Mutating a nanobody against the bacterial sulfur carrier protein ThiS

The starting design was a nanobody (VHH) set against a strand-rich face of ThiS. All structures and outcomes here came from computational prediction, with no experimental check. Residues are numbered sequentially along each chain, not by an antibody scheme.

Target sequence: MIVTINGKASELDEPLTILALLESRGIAPSAVVVERNGEIVPGERFGEVGLNDGDHLEVLRFVGGG

Starting nanobody: QVQLQESGGGLVQPGGSLRLSCAASGTIISDNIMGWYRQAPGKERELVASINPEGEIAYAESVEGRFTISRDNVKNTLYLQMNSLKPEDTAMYYCRDFTEKSWGQGTQVTVSS

Folding the sequences together gives this model.
């Protein structure tokens, strides 16, 4: 399946959750905001939201301690 | 009825700055997850910045350090300060209210020498 992540197409060998995708890329889930297909996914839902072929993801980094 | 109206776009030279505004009505943006998207011709739109009710701010890597999202809760207005603009920042910029699921109509930013 193919998903677009930050404007780049990525082929996934199997369906992943958002959490599994972030972990596979070494991205701490607590450090990012994820937008999927026009909607913000709350961090507590990363483990329950599965990716589909053609999904569009934007992964944004939180700015640190103010 | 939620309405979002962007303004502040224009033509600017590389290295220049612009400040975009998104005036909101029919909702209180400090209660909502808000963001800025952009879409260049022939490309998919991308989320470049977001802010939530708690004031937590996130940026796309391509704009981090150059763009600043903020809001004025008295004027109920979302802002995007864009500094050090590059030609690849050329796009239609849209205000998005994720909580109300509303879009603005967009304001054009063109960075060209």
């Amino acid at each position: 399946m193919i998903v677009t992540i930050n404007g780049k197409a990525s082929e996934l060998d199997e369906p992943l959750t958002i959490l599994a995708l972030l972990e596979s890329r070494g991205i701490a889930p607590s450090a990012v905001v994820v937008e999927r297909n026009g909607e913000i996914v709350p961090g507590e839902r990363f483990g329950e939201v599965g990716l589909n072929d053609g999904d569009h993801l934007e992964v944004l980094r939180f700015v640190g301690g103010g | 009825q939620v309405q979002l109206q962007e303004s502040g776009g224009g033509l600017v030279q590389p290295g220049g700055s612009l400040r975009l505004s998104c005036a909101a009505s029919g909702t209180i943006i400090s209660d909502n997850i808000m963001g800025w998207y952009r879409q260049a011709p022939g490309k998919e739109r991308e989320l470049v910045a977001s802010i939530n009710p708690e004031g937590e701010i996130a940026y796309a890597e391509s704009v981090e350090g150059r763009f600043t999202i903020s809001r004025d809760n008295v004027k109920n207005t979302l802002y995007l300060q864009m500094n050090s603009l590059k030609p690849e920042d050329t796009a239609m910029y849209y205000c998005r209210d994720f909580t109300e699921k509303s879009w603005g109509q967009g304001t054009q930013v063109t960075v060209s020498s």

In CDR2, the binder's Ile57 and Tyr59 made backbone hydrogen bonds to the target's Val63 and Arg61, while Ala58 sat against the target's Val33, Leu60 and Phe62. Ile33 in CDR1 and Phe98 in CDR3 met the target's Ile40, and Arg96 engaged its Gly38 and Glu39. From the framework, Tyr37 and Glu44 hydrogen-bonded to the target's Glu35 and His56, and Leu47 lay against its Glu35, Glu58 and Leu60. Each mutant was built on the running best and compared with it, beginning with this design.

1. For the S50D mutant, the interface with the target was predicted to be far weaker. Ser50 in CDR2 had only grazed the target's Val33 and Leu60, and with aspartate the nanobody could not be placed reliably. Burying a carboxylate beside two hydrophobic side chains probably cost hydration without offering a partner in return.

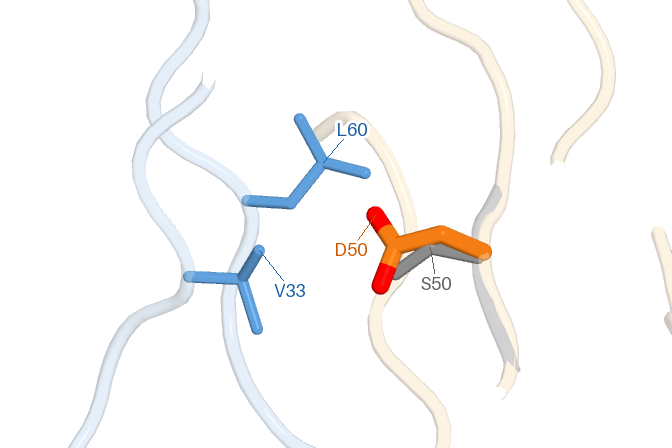
S50D, laid onto the earlier pose, is shown by the target's Val33 and Leu60, with the old side chain gray, the new one orange and target residues blue. The close-ups each come from a single predicted structure, whose polar contacts are dashed; some don't hold up in repeat predictions, and the text doesn't count them.

2. All told, the mutant with I33M, S50N, A58G and F98W was predicted to bind much more weakly. Its position on the target was uncertain. Glycine removed the methyl group that had touched the target's Val33, Leu60 and Phe62, and both binder residues against Ile40 changed shape, but no one mutation could be blamed.

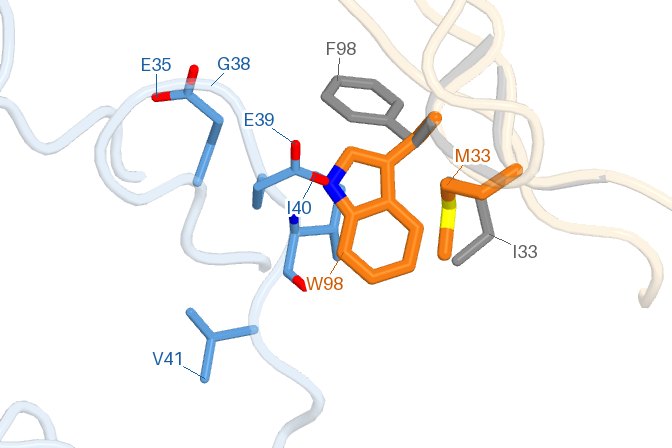
F98W and I33M, laid onto the earlier pose, are shown near the target's Glu35, Gly38 and Ile40.

3. With E56F, A58L, R96T and K101V, the modelled grip was far looser than before. No dependable pose emerged. Threonine could not reproduce Arg96's salt bridge to the target's Glu39, and valine removed another positive charge that had just reached that glutamate. Leucine may also have crowded the space Ala58 occupied.

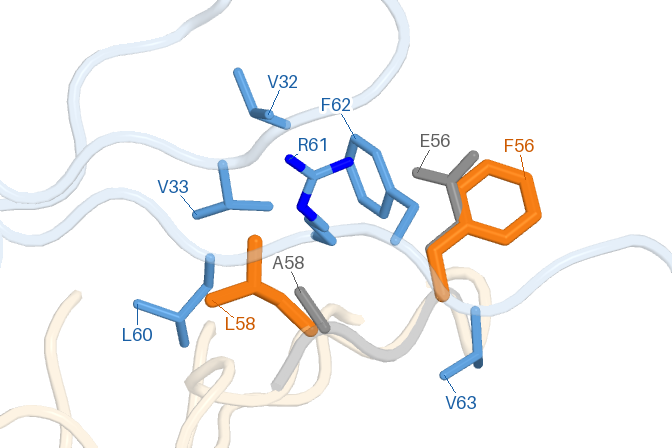
A58L and E56F, laid onto the earlier pose, are shown by the target's Val33, Leu60 and Phe62.

4. I57F gave a much poorer predicted interface. Ile57 had both leaned on the target's Val63 and paired with its backbone, whereas the mutant had no settled placement. Branched side chains such as isoleucine favor an extended backbone, so the swap may have unsettled that pairing.

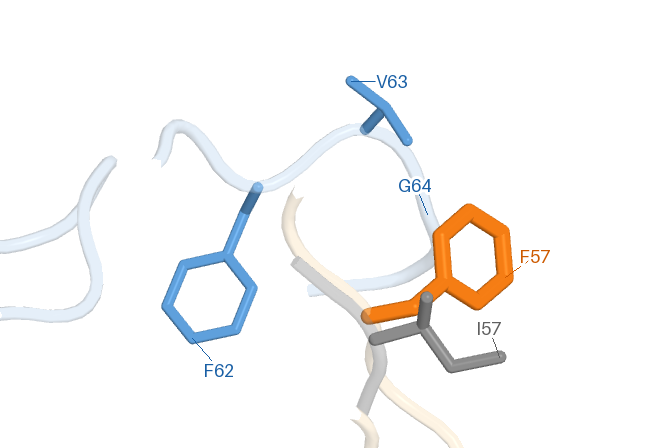
I57F is shown beside the target's Phe62, Val63 and Gly64.

5. Overall, N32Y, E56N, I57T and A58P together were expected to weaken binding greatly. The complex became uncertain. Asn32 had made no lasting contact, but the other mutations all fell in the CDR2 stretch along the target's Phe62 and Val63. Proline, which restricts the backbone and suits strands poorly, was a plausible but untested culprit.

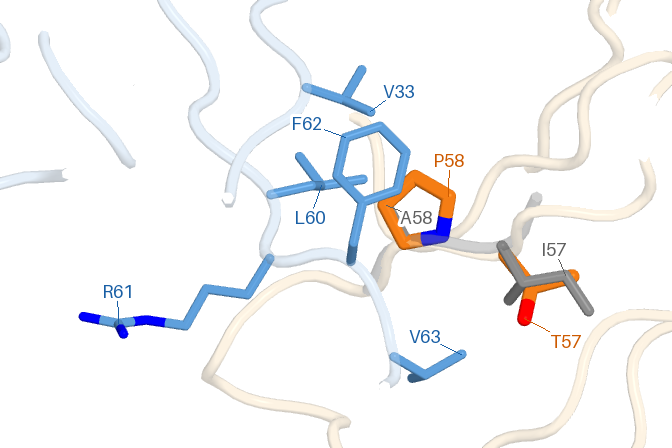
A58P and I57T, laid onto the earlier pose, are shown along the target's Leu60, Phe62 and Val63.

6. The computed grip of the mutant with I33F, S50I, I57W and F98V was looser than before. Ile50 now pressed against the target's Val33 and Ile40, and Trp57 kept the Val63 backbone bond while reaching Gly64 and Gly65. However, Phe33 only brushed Ile40, and Val98 lost Phe98's contacts with Glu35 and Gly38. The binder's Ala58 also left the target's Val33, and Tyr59 lost its backbone bond to Arg61, suggesting that the added bulk displaced CDR2.

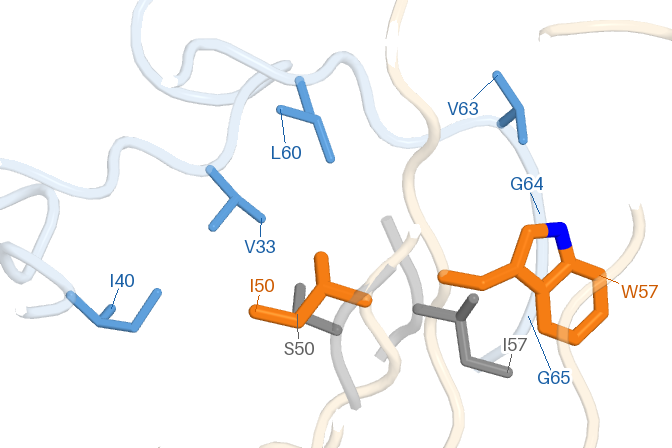
I57W and S50I are shown with the target's Val33, Ile40, Val63 and Gly64.

7. For A58R, Y59P, R96L and F98W combined, the interface was predicted to be far worse. The mutant could not be docked with any certainty. Proline lacks a backbone NH, which could have disrupted pairing with the target's Arg61. Arg58 also brought a charge to a hydrophobic patch, and Leu96 could form no salt bridge, so several explanations fitted.

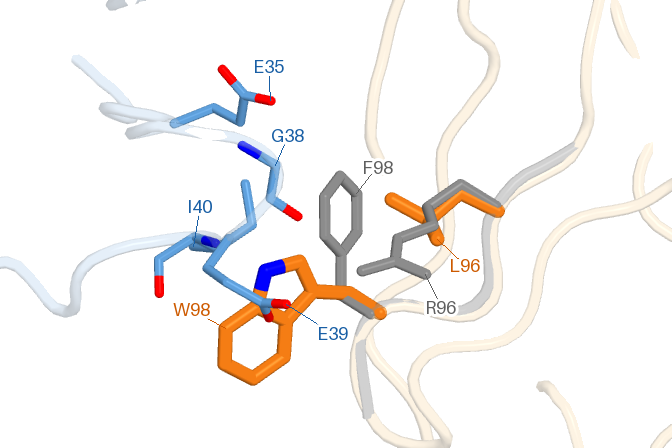
F98W and R96L, laid onto the earlier pose, are shown by the target's Glu35, Gly38, Glu39 and Ile40.

8. On the whole, the A58Y mutant was modelled as binding much more weakly. Alanine had nestled among the target's Val33, Leu60 and Phe62, but tyrosine left no reliable pose. With the neighboring backbone held against the target, there was probably no room for a ring.

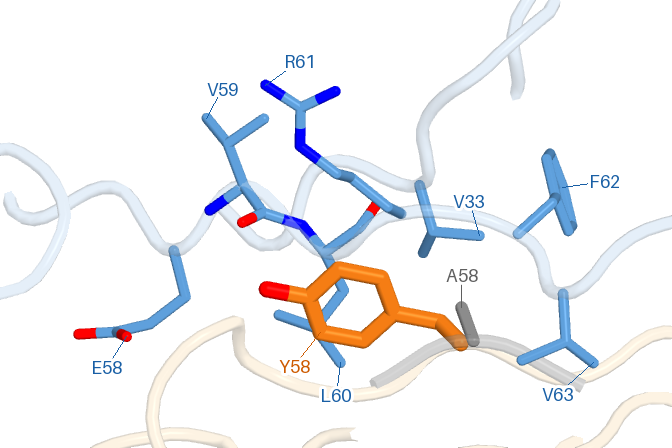
A58Y, laid onto the earlier pose, is shown among the target's Val33, Leu60 and Phe62.

9. With F98N, the predicted hold on the target was far looser. Phe98 had covered the target's Glu35, Gly38 and Ile40, and the asparagine mutant found no clear placement. A small polar amide presumably could not replace that broad nonpolar face.

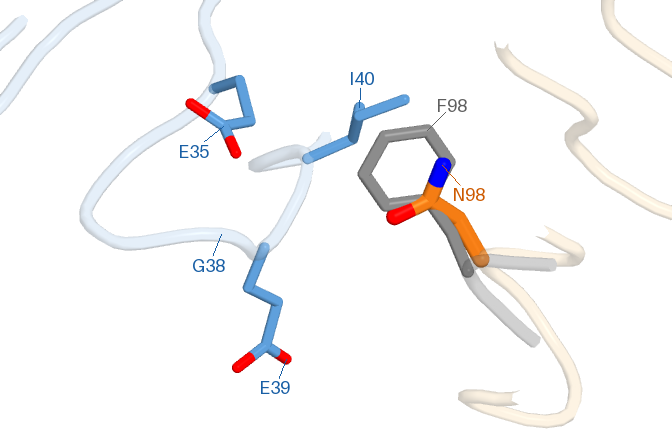
F98N is shown near the target's Glu35, Gly38 and Ile40.

10. For F98L, the computed interface was much weaker. The pose was again doubtful, although leucine kept the position hydrophobic. This suggested that the size and flatness of the ring mattered against the target's Gly38 and Ile40.

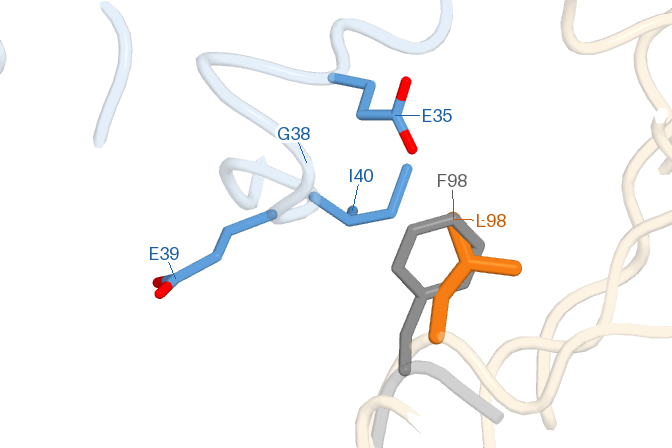
F98L is shown near the target's Glu35, Gly38 and Ile40.

11. Taken together, I33M, S50N, Y59F and F98Y were predicted to make binding far weaker. No trustworthy complex formed. The aromatic swaps only removed a hydroxyl near the target's Val63 and added one near its Ile40, while Asn50 put a polar group by its Val33 and Leu60. Their effects could not be separated from each other or from that of Met33.

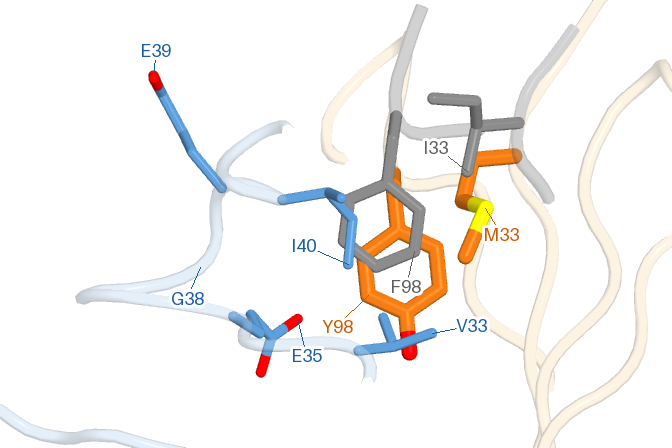
F98Y and I33M are shown with the target's Val33, Glu35, Gly38 and Ile40.

12. The R96Y mutant's expected grip was much looser than before. Arginine had hydrogen-bonded to the backbone of the target's Gly38 and formed a salt bridge with Glu39, whereas tyrosine left the placement unresolved. Losing a long, positive side chain at this acidic edge was the likely cause.

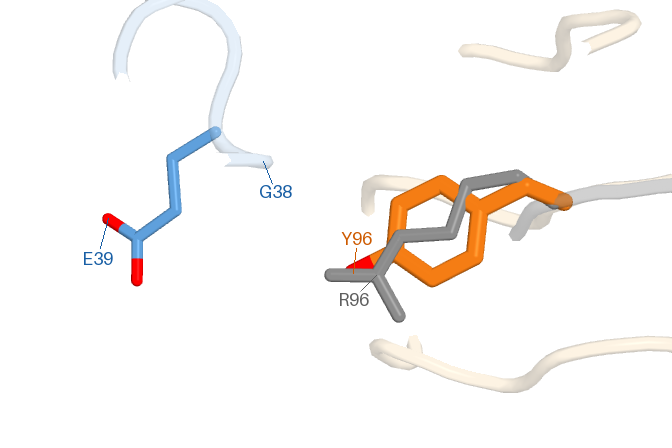
R96Y is shown beside the target's Gly38 and Glu39.

13. For I33W, the interface was predicted to be stronger. Isoleucine had reached only the target's Ile40, but tryptophan lay against its Val33 as well. The larger ring probably covered more of this hydrophobic patch. I33W was carried forward in the new running best.

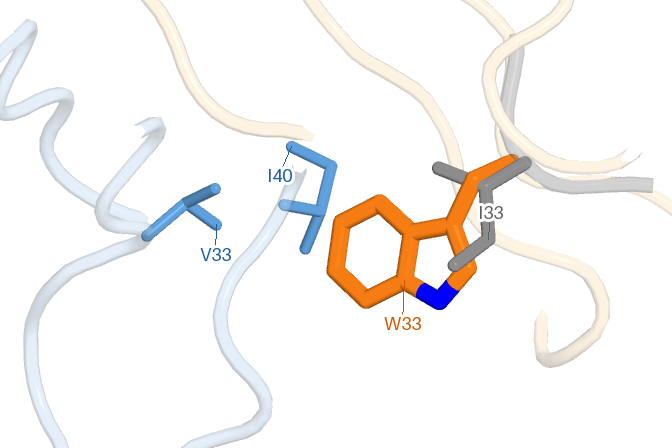
I33W is shown with the target's Val33 and Ile40.

14. All told, adding S50F, E56V, I57Y and K101R was predicted to weaken binding greatly. Phe50 met the target's Val33 and Ile40, but the binder's Trp33 lost its contact with Val33, as though the two rings competed for space. Tyr57 kept the Val63 backbone bond while its side chain shifted to Gly65. Val56 still touched Phe62 and Arg101 gained a salt bridge to Glu39, so new contacts alone were no guide to the outcome.

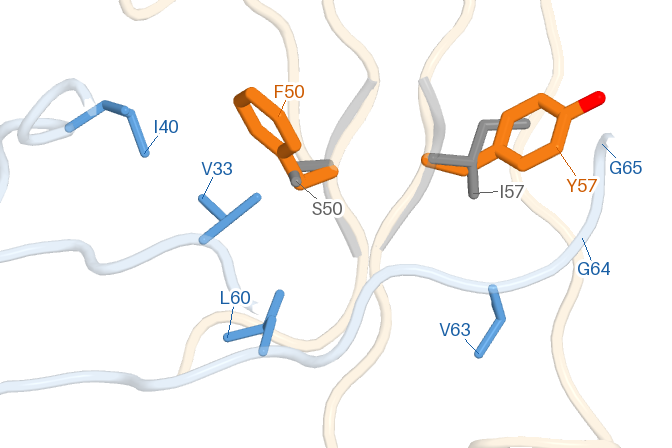
I57Y and S50F are shown with the target's Val33, Ile40, Val63 and Gly65.

15. With G55L, I57F, A58V and R96E, the modelled grip was far looser. The nanobody had no convincing placement. Gly55 had made no regular contact, but I57F had already been damaging alone, and valine enlarged the snug position 58. Glu96 replaced a donor to the target's Gly38 backbone with a negative charge near Glu39.

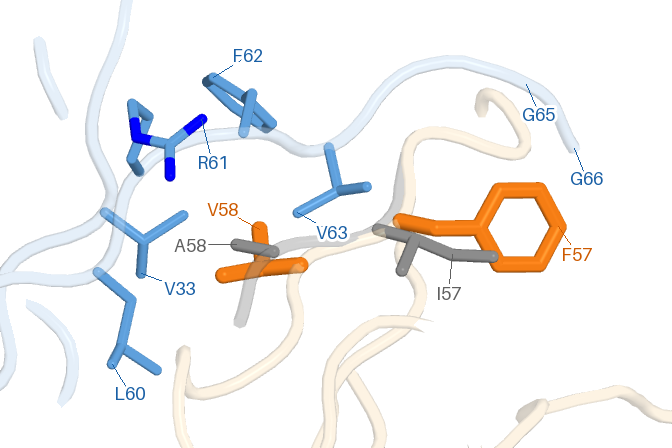
A58V and I57F are shown along the target's Val33, Leu60, Phe62 and Val63.

16. For I28T, W33F, E56R and Y59I together, the predicted interface was stronger. Thr28, like Ile28, stayed clear of the target. Phe33 kept the contacts with the target's Val33 and Ile40, Arg56 lay against Phe62 as glutamate had, and Ile59 kept both the Arg61 backbone bond and the Val63 contact. The binder's Glu46 no longer sat close to the target's Glu58, perhaps easing repulsion, though Arg96 lost its bond to Gly38. The contacts did not single out a cause, and all four mutations entered the running best.

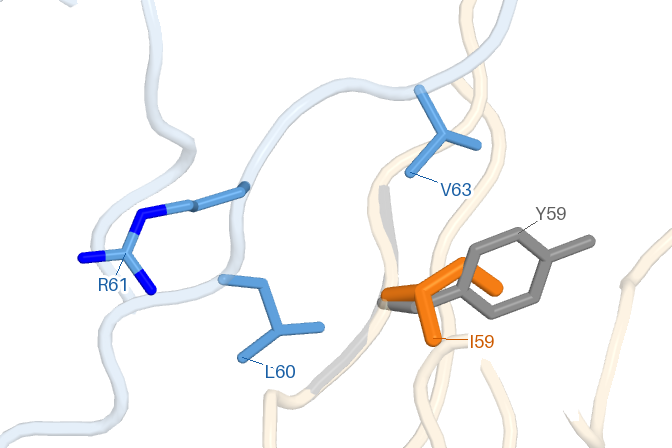
Y59I is shown beside the target's Leu60, Arg61 and Val63.

17. On balance, the R56I mutant was predicted to bind more weakly. Isoleucine still touched the target's Phe62, and the binder's Arg96 even regained its bond to Gly38, so the contacts did not explain the drop. Arginine may have suited the aromatic ring, or this acidic target generally, better than a purely hydrophobic side chain.

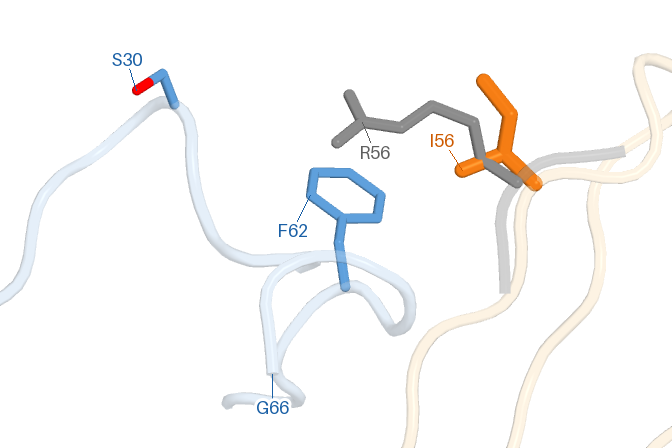
R56I is shown with the target's Ser30, Phe62 and Gly66.

The best design overall was mutant 16, which differed from the start by I28T, I33F, E56R and Y59I. It had a confidently modelled interface and was predicted to bind far better than the starting design.

Final nanobody: QVQLQESGGGLVQPGGSLRLSCAASGTTISDNFMGWYRQAPGKERELVASINPEGRIAIAESVEGRFTISRDNVKNTLYLQMNSLKPEDTAMYYCRDFTEKSWGQGTQVTVSS

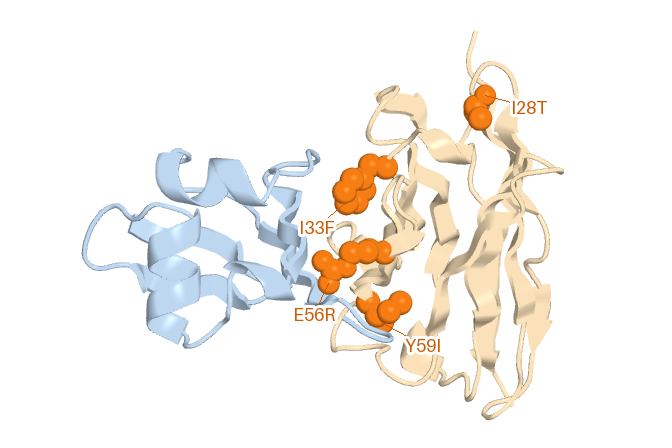
The final complex is shown with the target pale blue, the binder pale orange and the side chains that differ from the start as orange spheres.

Against this face of ThiS, the predictions favored a CDR2 backbone paired with the target's Arg61 and Val63, with isoleucine at binder position 57, isoleucine or tyrosine at 59, and a small alanine between them. They favored an aromatic residue at binder position 33 spanning the target's Val33 and Ile40, with a small serine nearby at 50 and phenylalanine at 98 against Ile40. Arginine was preferred at 96, by the target's Glu39, and over isoleucine at 56, by its Phe62. The framework contacts from Tyr37, Glu44 and Leu47 persisted but were never tested by mutation.

The clearest things to avoid, from single mutations, were aspartate at 50, phenylalanine at 57, tyrosine at 58 or 96, and leucine or asparagine at 98. Proline within the paired CDR2 stretch and bulky residues at 50 also appeared only in designs with weaker predicted binding, though always alongside other mutations.